The target is the DNA polymerase beta domain protein region from Chloroflexota.

Target sequence: MDQGDVLRIRRLLRQRRETHRAHLRQEVERLTGCAAALGVQRVILFGSLARDEDGLTSDLDLLIVWDTPLDFLERTVELYRRFQPRVATDLLVYTPVEMTWMSQTPLVRLALQEGRVLYEA

Starting minibinder sequence: MRRRDDDDDIDDRRVERRVRRTMRRFLKANGGDPAAFPGPPPSADPPDALDVILDRIKRILRRR

The predicted pose of the binder on its target:
Amino acid sequence: MDQGDVLRIRRLLRQRRETHRAHLRQEVERLTGCAAALGVQRVILFGSLARDEDGLTSDLDLLIVWDTPLDFLERTVELYRRFQPRVATDLLVYTPVEMTWMSQTPLVRLALQEGRVLYEA
Amino acid sequence: MRRRDDDDDIDDRRVERRVRRTMRRFLKANGGDPAAFPGPPPSADPPDALDVILDRIKRILRRR
Repeated sequence: MDQGDVLRIRRLLRQRRETHRAHLRQEVERLTGCAAALGVQRVILFGSLARDEDGLTSDLDLLIVWDTPLDFLERTVELYRRFQPRVATDLLVYTPVEMTWMSQTPLVRLALQEGRVLYEA
Repeated sequence: MRRRDDDDDIDDRRVERRVRRTMRRFLKANGGDPAAFPGPPPSADPPDALDVILDRIKRILRRR
């Protein structure tokens, strides 16, 4: 294998990674738009994609702050129903009131520390 | 009609699996403590909290 073949293979792998990353970003934008249309207060991307550590099989992790009378399970089911994520996605959905104490839990604290705010009403 | 019923069942099973995975992951991250979920406290004779949560998810899906 000569040097020209090595460079060609590296370019193809880069193109595949960029194509996959573009699909992840398109899905993040779609889900953020769905959430905004529902009138949520915040959408926060966290996890490997927020840390720029995403691989080809990485999940999307979204923290959504939604002022709704639905309880925790009801709103979680509702958002999965409405959004129908096209990639593996974890949705954490809290009301603004719940965030006053959930922000102290390990998972949510980490999400707030490393997260990127994608939407804020 | 029959096709709509099949599609609804597939969608419901997909939603159930995704919510179940998220709840298990959340529970594990919080030391397996169901009190970490926001909501009312368990009753004086609480059932297995995860089983209650999973049963509740199924009931919510049937309310379509």

All structures here, and every gain, loss or tie, are computed estimates rather than measurements.

Trial 1 is V15I. Val15, in the binder's first helix, packs against the target's Tyr80 and Arg81. The substitution is predicted to be neutral, so the starting design remains the baseline. Ile15 touches the same residues, suggesting that its extra methyl group fits but finds nothing new to cover.

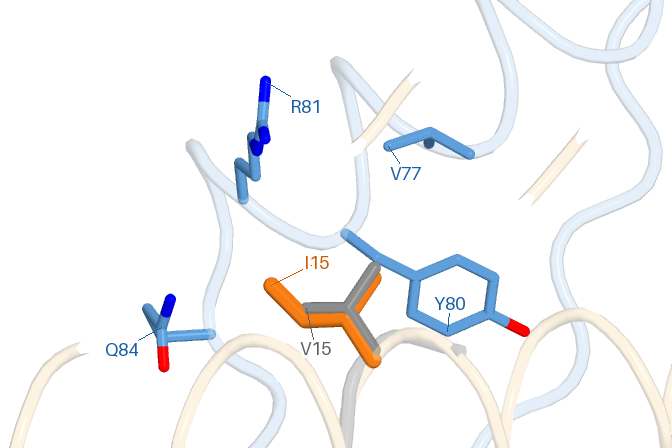
V15I near target Val77, Tyr80, Arg81 and Gln84, with the old side chain in gray, the new one in orange and target residues in blue. Here and below, any dashes link polar atoms that lie close in one sampled model; the text goes by what most predictions agree on, which may be fewer bonds.

Trial 2 is F26L+A36I. Phe26, in the first helix, rests on target Tyr94, Met102 and Leu107, while Ala36, in the loop between the helices, only grazes Met102. The predicted effect is positive, and the pair enters the baseline. Leu26 lies against Leu92 and Leu107. Ile36 also packs on Leu107, and its backbone hydrogen-bonds to Tyr94. Binder Asn30 gains packing and a hydrogen bond with Leu107. The aliphatic side chains may fit this hydrophobic patch better, though their contributions cannot be separated here.

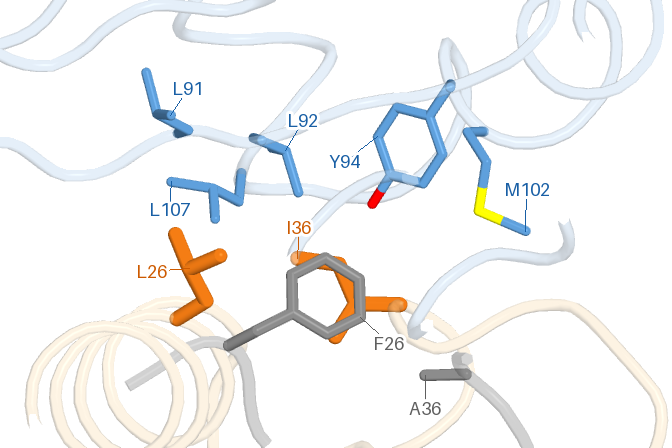
F26L+A36I with target Leu91, Leu92, Tyr94, Met102 and Leu107.

Trial 3 combines M23Y+F37M+L61D. Met23 in the first helix and Phe37 in the loop both contact target Phe72. Leu61, in the second helix, packs on target Val77 and hydrogen-bonds to Arg81 through its backbone. The combination is predicted to be strongly deleterious and is dropped. The binder can no longer be placed reliably, so the new contacts are unknown. Disturbed packing around Phe72 and a charge beside nonpolar Val77 are both plausible causes.

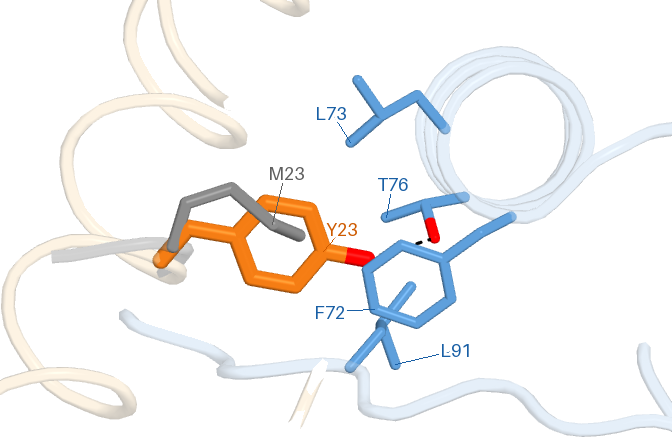
M23Y with target Phe72, Leu73, Thr76 and Leu91.

Trial 4 is T22A. Thr22, in the first helix, hydrogen-bonds to target Tyr80 and Asp90 and packs against Asp90. The substitution is predicted to be beneficial and is carried forward. Ala22 keeps the packing but gives up the hydrogen bonds, and binder Ile36 now reaches target Thr105. Alanine favors a helix more than threonine does and may sit more easily against the target. The hydrogen bonds may also have barely repaid the cost of stripping water from the hydroxyl.

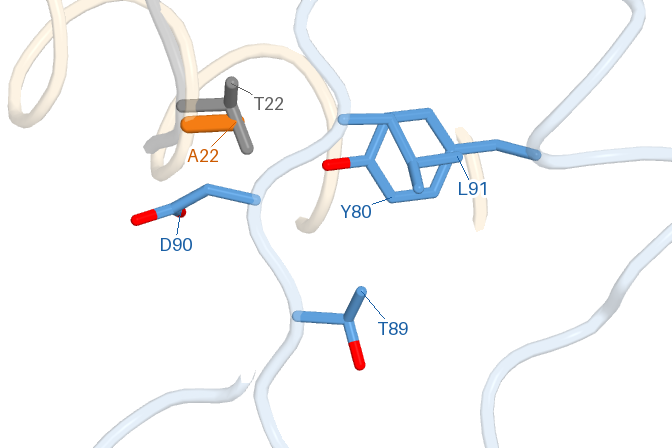
T22A with target Tyr80, Thr89, Asp90 and Leu91.

Trial 5 tests V19I. Val19, one helical turn from Ala22, sits against target Thr76, Val77 and Tyr80. The predicted effect is positive, and Ile19 joins the baseline. It has the same partners, so its extra carbon probably fills this largely nonpolar site more completely. Nearby, binder Arg18 gains a hydrogen bond to the backbone of target Val87, and binder Arg25 a salt bridge to target Asp61.

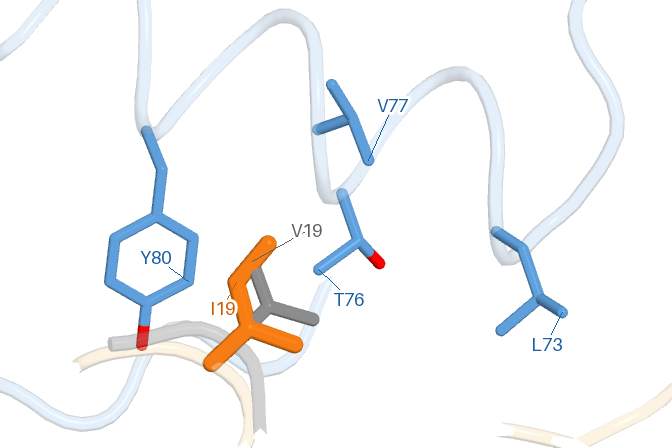
V19I with target Leu73, Thr76, Val77 and Tyr80.

Trial 6 is I60T. Ile60, in the second helix, covers target Leu73, Glu74 and Val77. The change is predicted to be deleterious, and isoleucine stays. Thr60 reaches the same residues, but binder Ile57 loses contact with Leu73, and the salt bridge from binder Arg56 to Glu74 disappears. Threonine is also branched, yet smaller and polar, so it likely covers this hydrophobic surface less well.

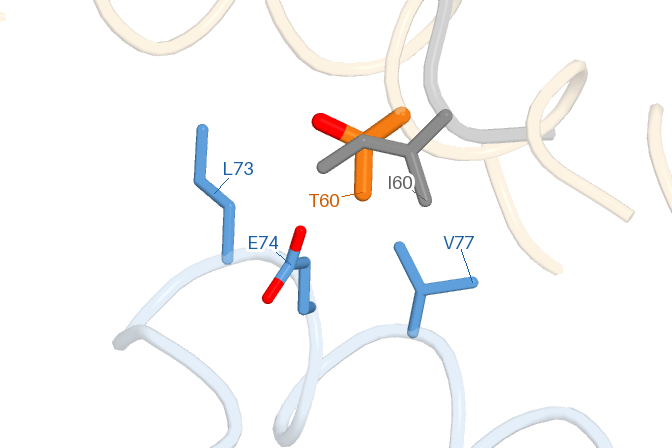
I60T with target Leu73, Glu74 and Val77.

Trial 7 pairs L61Q+R64Y. Leu61 contacts target Val77 and Arg81, while Arg64, the binder's terminal residue, lies against Arg81 despite their shared positive charge. The predicted effect is negative, and neither substitution is kept. Tyr64 removes the like-charge pairing, packs on Arg81 and hydrogen-bonds to target Glu78. Gln61, however, hardly reaches Val77 and lacks the backbone hydrogen bond to Arg81. These losses may outweigh anything the tyrosine offers.

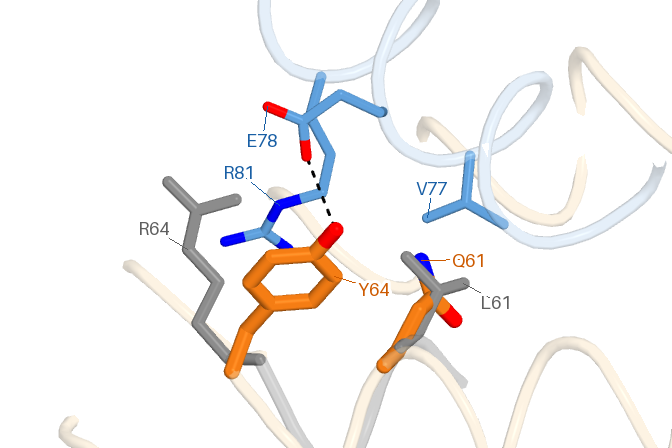
L61Q+R64Y with target Val77, Glu78 and Arg81.

Trial 8 is E16L, at a first-helix position where glutamate has no persistent contact with the target. It is predicted to be neutral, and the baseline is unchanged. Leu16 finds no lasting partner either, so the added hydrophobic surface presumably has nothing on the target to bury. The salt bridge between binder Arg56 and target Glu74 vanishes here too, with no apparent cost.

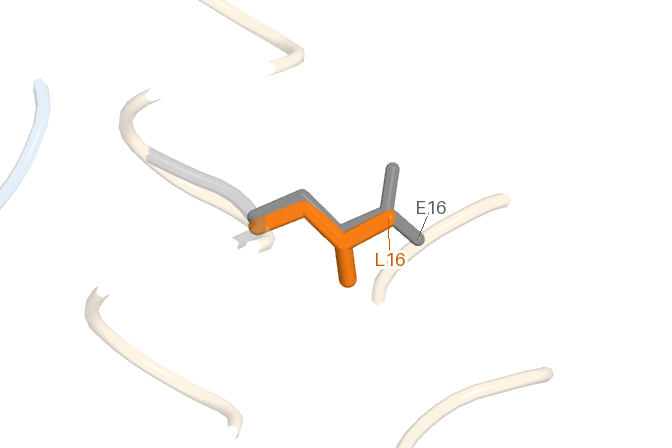
E16L, with no target residue close enough to be drawn.

Trial 9 takes L61Q alone, again replacing the leucine that packs on target Val77 and bonds through its backbone to Arg81. This is predicted to be deleterious, so Leu61 remains. Gln61 only brushes those residues, and the backbone hydrogen bond is gone. This substitution could thus account for the loss in trial 7 without R64Y. A nonpolar side chain on Val77 probably holds this end of the helix in place.

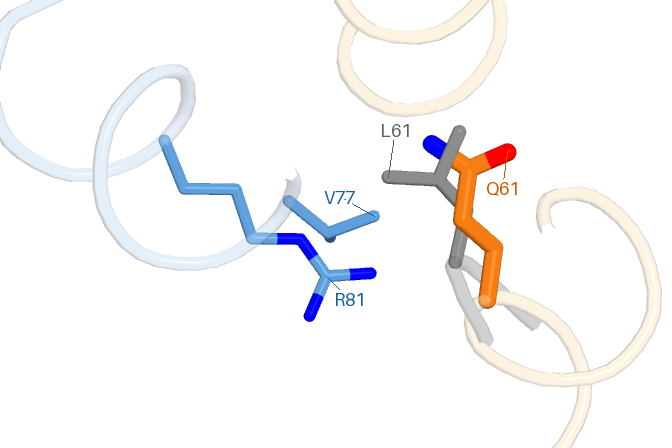
L61Q with target Val77 and Arg81.

Trial 10 is L26V+A29F, both in the first helix. In the current baseline Leu26 touches target Asp90, Leu92 and Leu107, and Ala29 touches Leu107. The predicted effect is neutral, and the pair is not adopted. Val26 retains Leu92 and Leu107 but loses Asp90, while Phe29 finds no partner beyond Leu107. Either both changes matter little, or the larger residue offsets the smaller one.

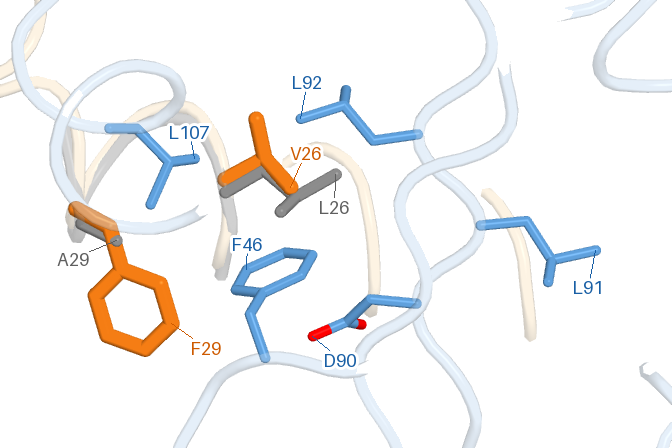
L26V+A29F with target Phe46, Asp90, Leu91, Leu92 and Leu107.

Trial 11, L26F, puts the original phenylalanine in place of the leucine lying on target Asp90, Leu92 and Leu107. The reversal is predicted to be deleterious and is discarded. Phe26 keeps those contacts and adds Phe46 and Leu91, while binder Val15 loses its packing on target Arg81. The rigid ring may shift the helix slightly, so that wider contact comes with a poorer fit. This supports a role for F26L in the gain of trial 2.

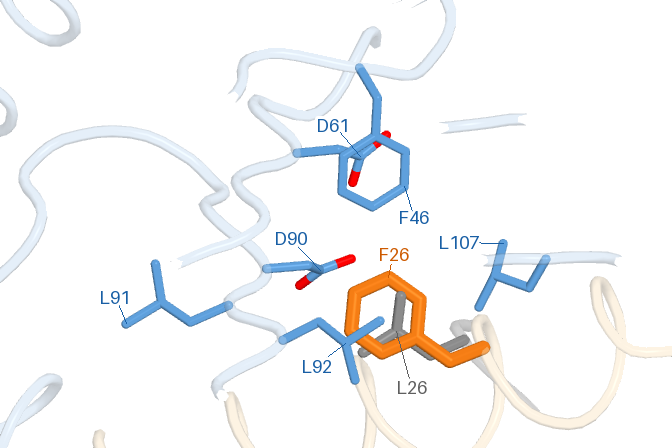
L26F with target Phe46, Asp61, Asp90, Leu91, Leu92 and Leu107.

Trial 12 combines D12W+L26V+I53V. Asp12, in the first helix, forms a salt bridge with target Arg81. Leu26 lies on Asp90, Leu92 and Leu107, and Ile53, in the second helix, on Leu73. The predicted effect is negative, and the baseline stands. Both valines keep their hydrophobic partners, but Trp12 merely packs on Arg81. Binder Val15 loses Tyr80 and Arg81, and Leu61 loses its backbone hydrogen bond. Since Val26 was tolerated in trial 10, disruption around Arg81 is a reasonable suspect, although no substitution is isolated.

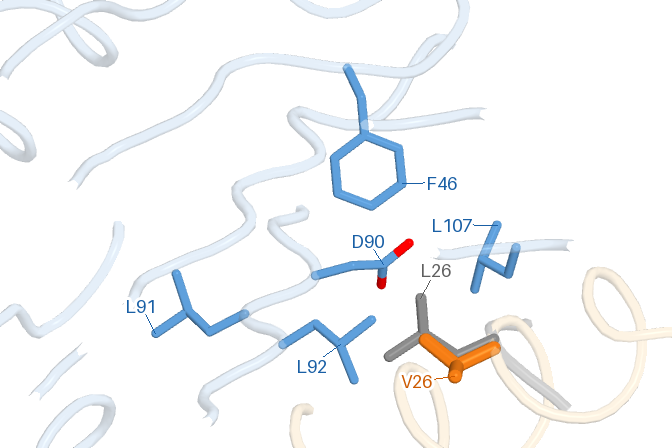
L26V with target Phe46, Asp90, Leu91, Leu92 and Leu107.

Trial 13 is D11E+R25K+P40I. In the first helix, Asp11 just skims target Gln84, and Arg25 forms salt bridges with target Asp59, Asp61 and Asp90. Pro40, in the loop, has no regular target contact. The set is predicted to be beneficial and becomes part of the baseline. The longer Glu11 hydrogen-bonds to Gln84, Ile40 packs on Leu73, and Lys25 keeps only the Asp59 salt bridge. The new contacts may more than repay the lost salt bridges, but the credit belongs to the set as a whole.

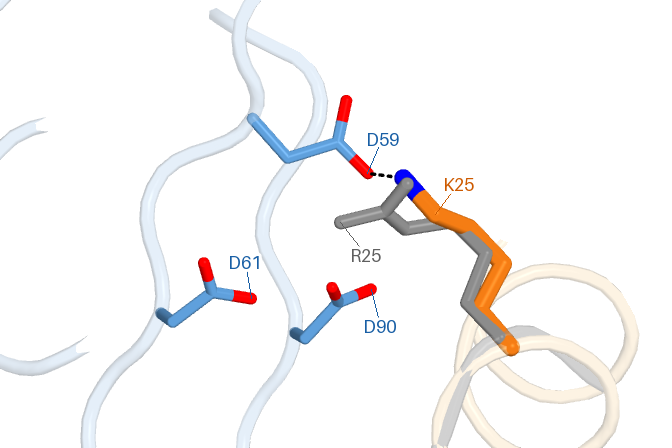
R25K with target Asp59, Asp61 and Asp90.

Trial 14 repeats I60T on the new baseline, where Ile60 still covers target Leu73, Glu74 and Val77. The predicted effect is again negative, and Ile60 is retained. Thr60 now misses Leu73, as does binder Ile53, and binder Ile57 comes away from Val77. In both backgrounds, threonine seems to loosen the packing of neighboring residues along the second helix.

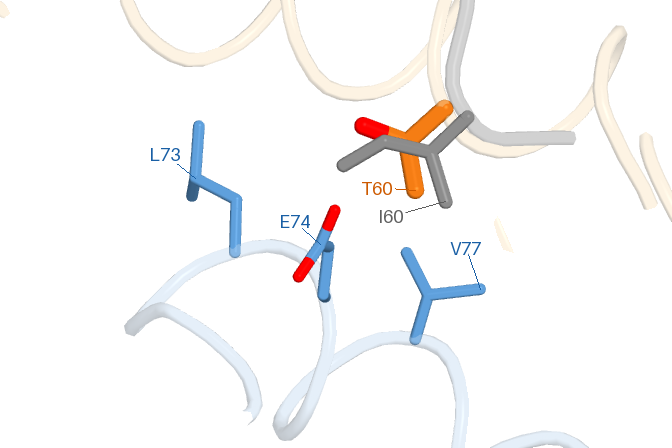
I60T with target Leu73, Glu74 and Val77.

Trial 15 is I19Q+A35I+I60L. Ile19 packs on target Thr76, Val77 and Tyr80, and Ile60 on Leu73, Glu74 and Val77. Ala35, in the loop, lightly touches Met102 and Thr105. Together the substitutions are predicted to be strongly deleterious, and none is kept. Each new residue has the same partners as before, although binder Ile36 loses Leu107 and Ile57 loses Val77. The contacts hardly explain so large a drop. Burying a polar amide at position 19 is one likely cost, but the other changes may contribute.

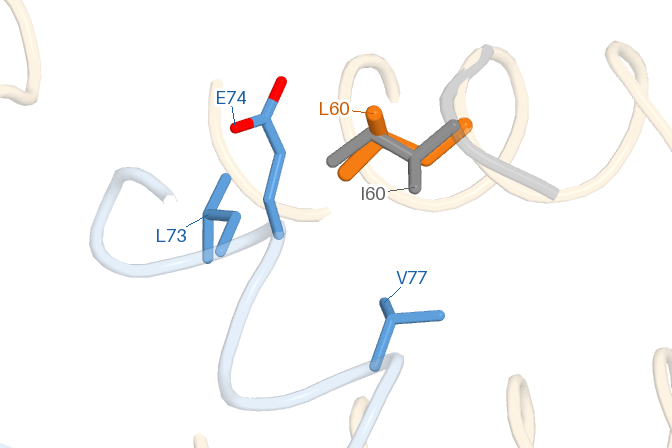
I60L with target Leu73, Glu74 and Val77.

Trial 16 is R56Q. Arg56, in the second helix, forms a salt bridge with target Asp71 and packs on Leu73. The substitution is predicted to be neutral, so arginine stays. Gln56 preserves the packing without the salt bridge, suggesting that the charge adds little here.

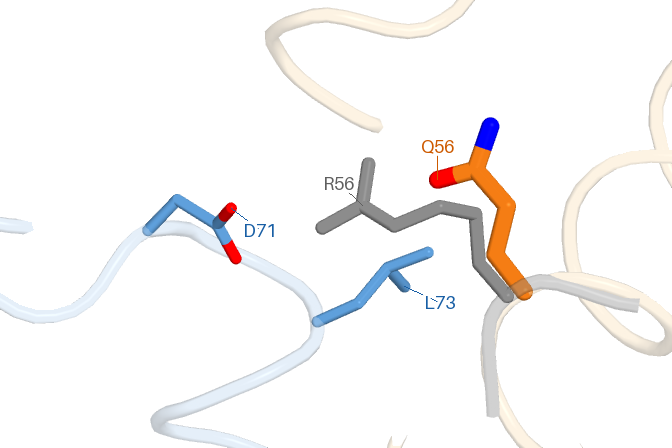
R56Q with target Asp71 and Leu73.

The best design is the baseline reached in trial 13, carrying D11E+V19I+T22A+R25K+F26L+A36I+P40I. It is predicted to be far better than the starting design, and its interface is modelled with confidence.

Final sequence: MRRRDDDDDIEDRRVERRIRRAMRKLLKANGGDPAIFPGIPPSADPPDALDVILDRIKRILRRR

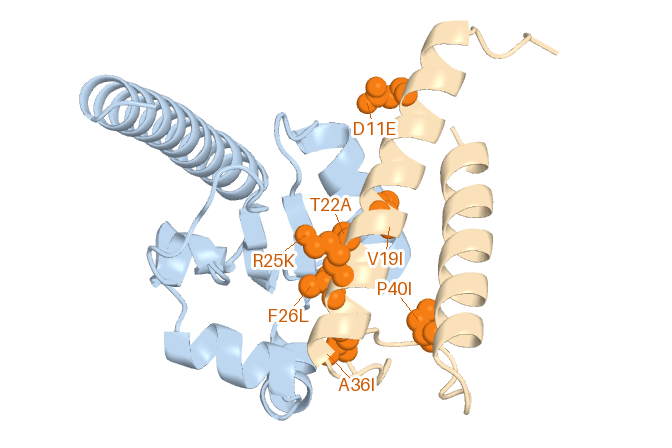
The final complex, with the target in pale blue, the binder in pale orange and side chains that differ from the start as orange spheres.

The predictions favor well-fitted nonpolar side chains over the target helix that carries Phe72, Leu73, Val77 and Tyr80. The best-supported choices on the binder are isoleucine at 19 and 60 and leucine at 61, all touching Val77. Met23, Phe37 and Pro38 cover Phe72, while Ile40 and Ile53 meet Leu73, though none of these is tested alone. At the target's Leu92 and Leu107, the predictions prefer leucine to phenylalanine at binder position 26, with Ile36 alongside. Against Asp90, position 22 does better as a small alanine than as a hydrogen-bonding threonine.

Around these patches, the best design pairs binder Glu11 with target Gln84, Asp12 with Arg81, and Arg21 and Lys25 with Asp59. Their individual worth is uncertain, and the salt bridges from binder Arg56 appear dispensable. Extra hydrophobic bulk at binder positions 15 and 16 brings no predicted gain. The predictions argue against polar residues at 60 and 61, an aromatic ring at 26 and, more tentatively, a polar residue at 19 or changes that disturb the contacts with target Phe72 and Arg81.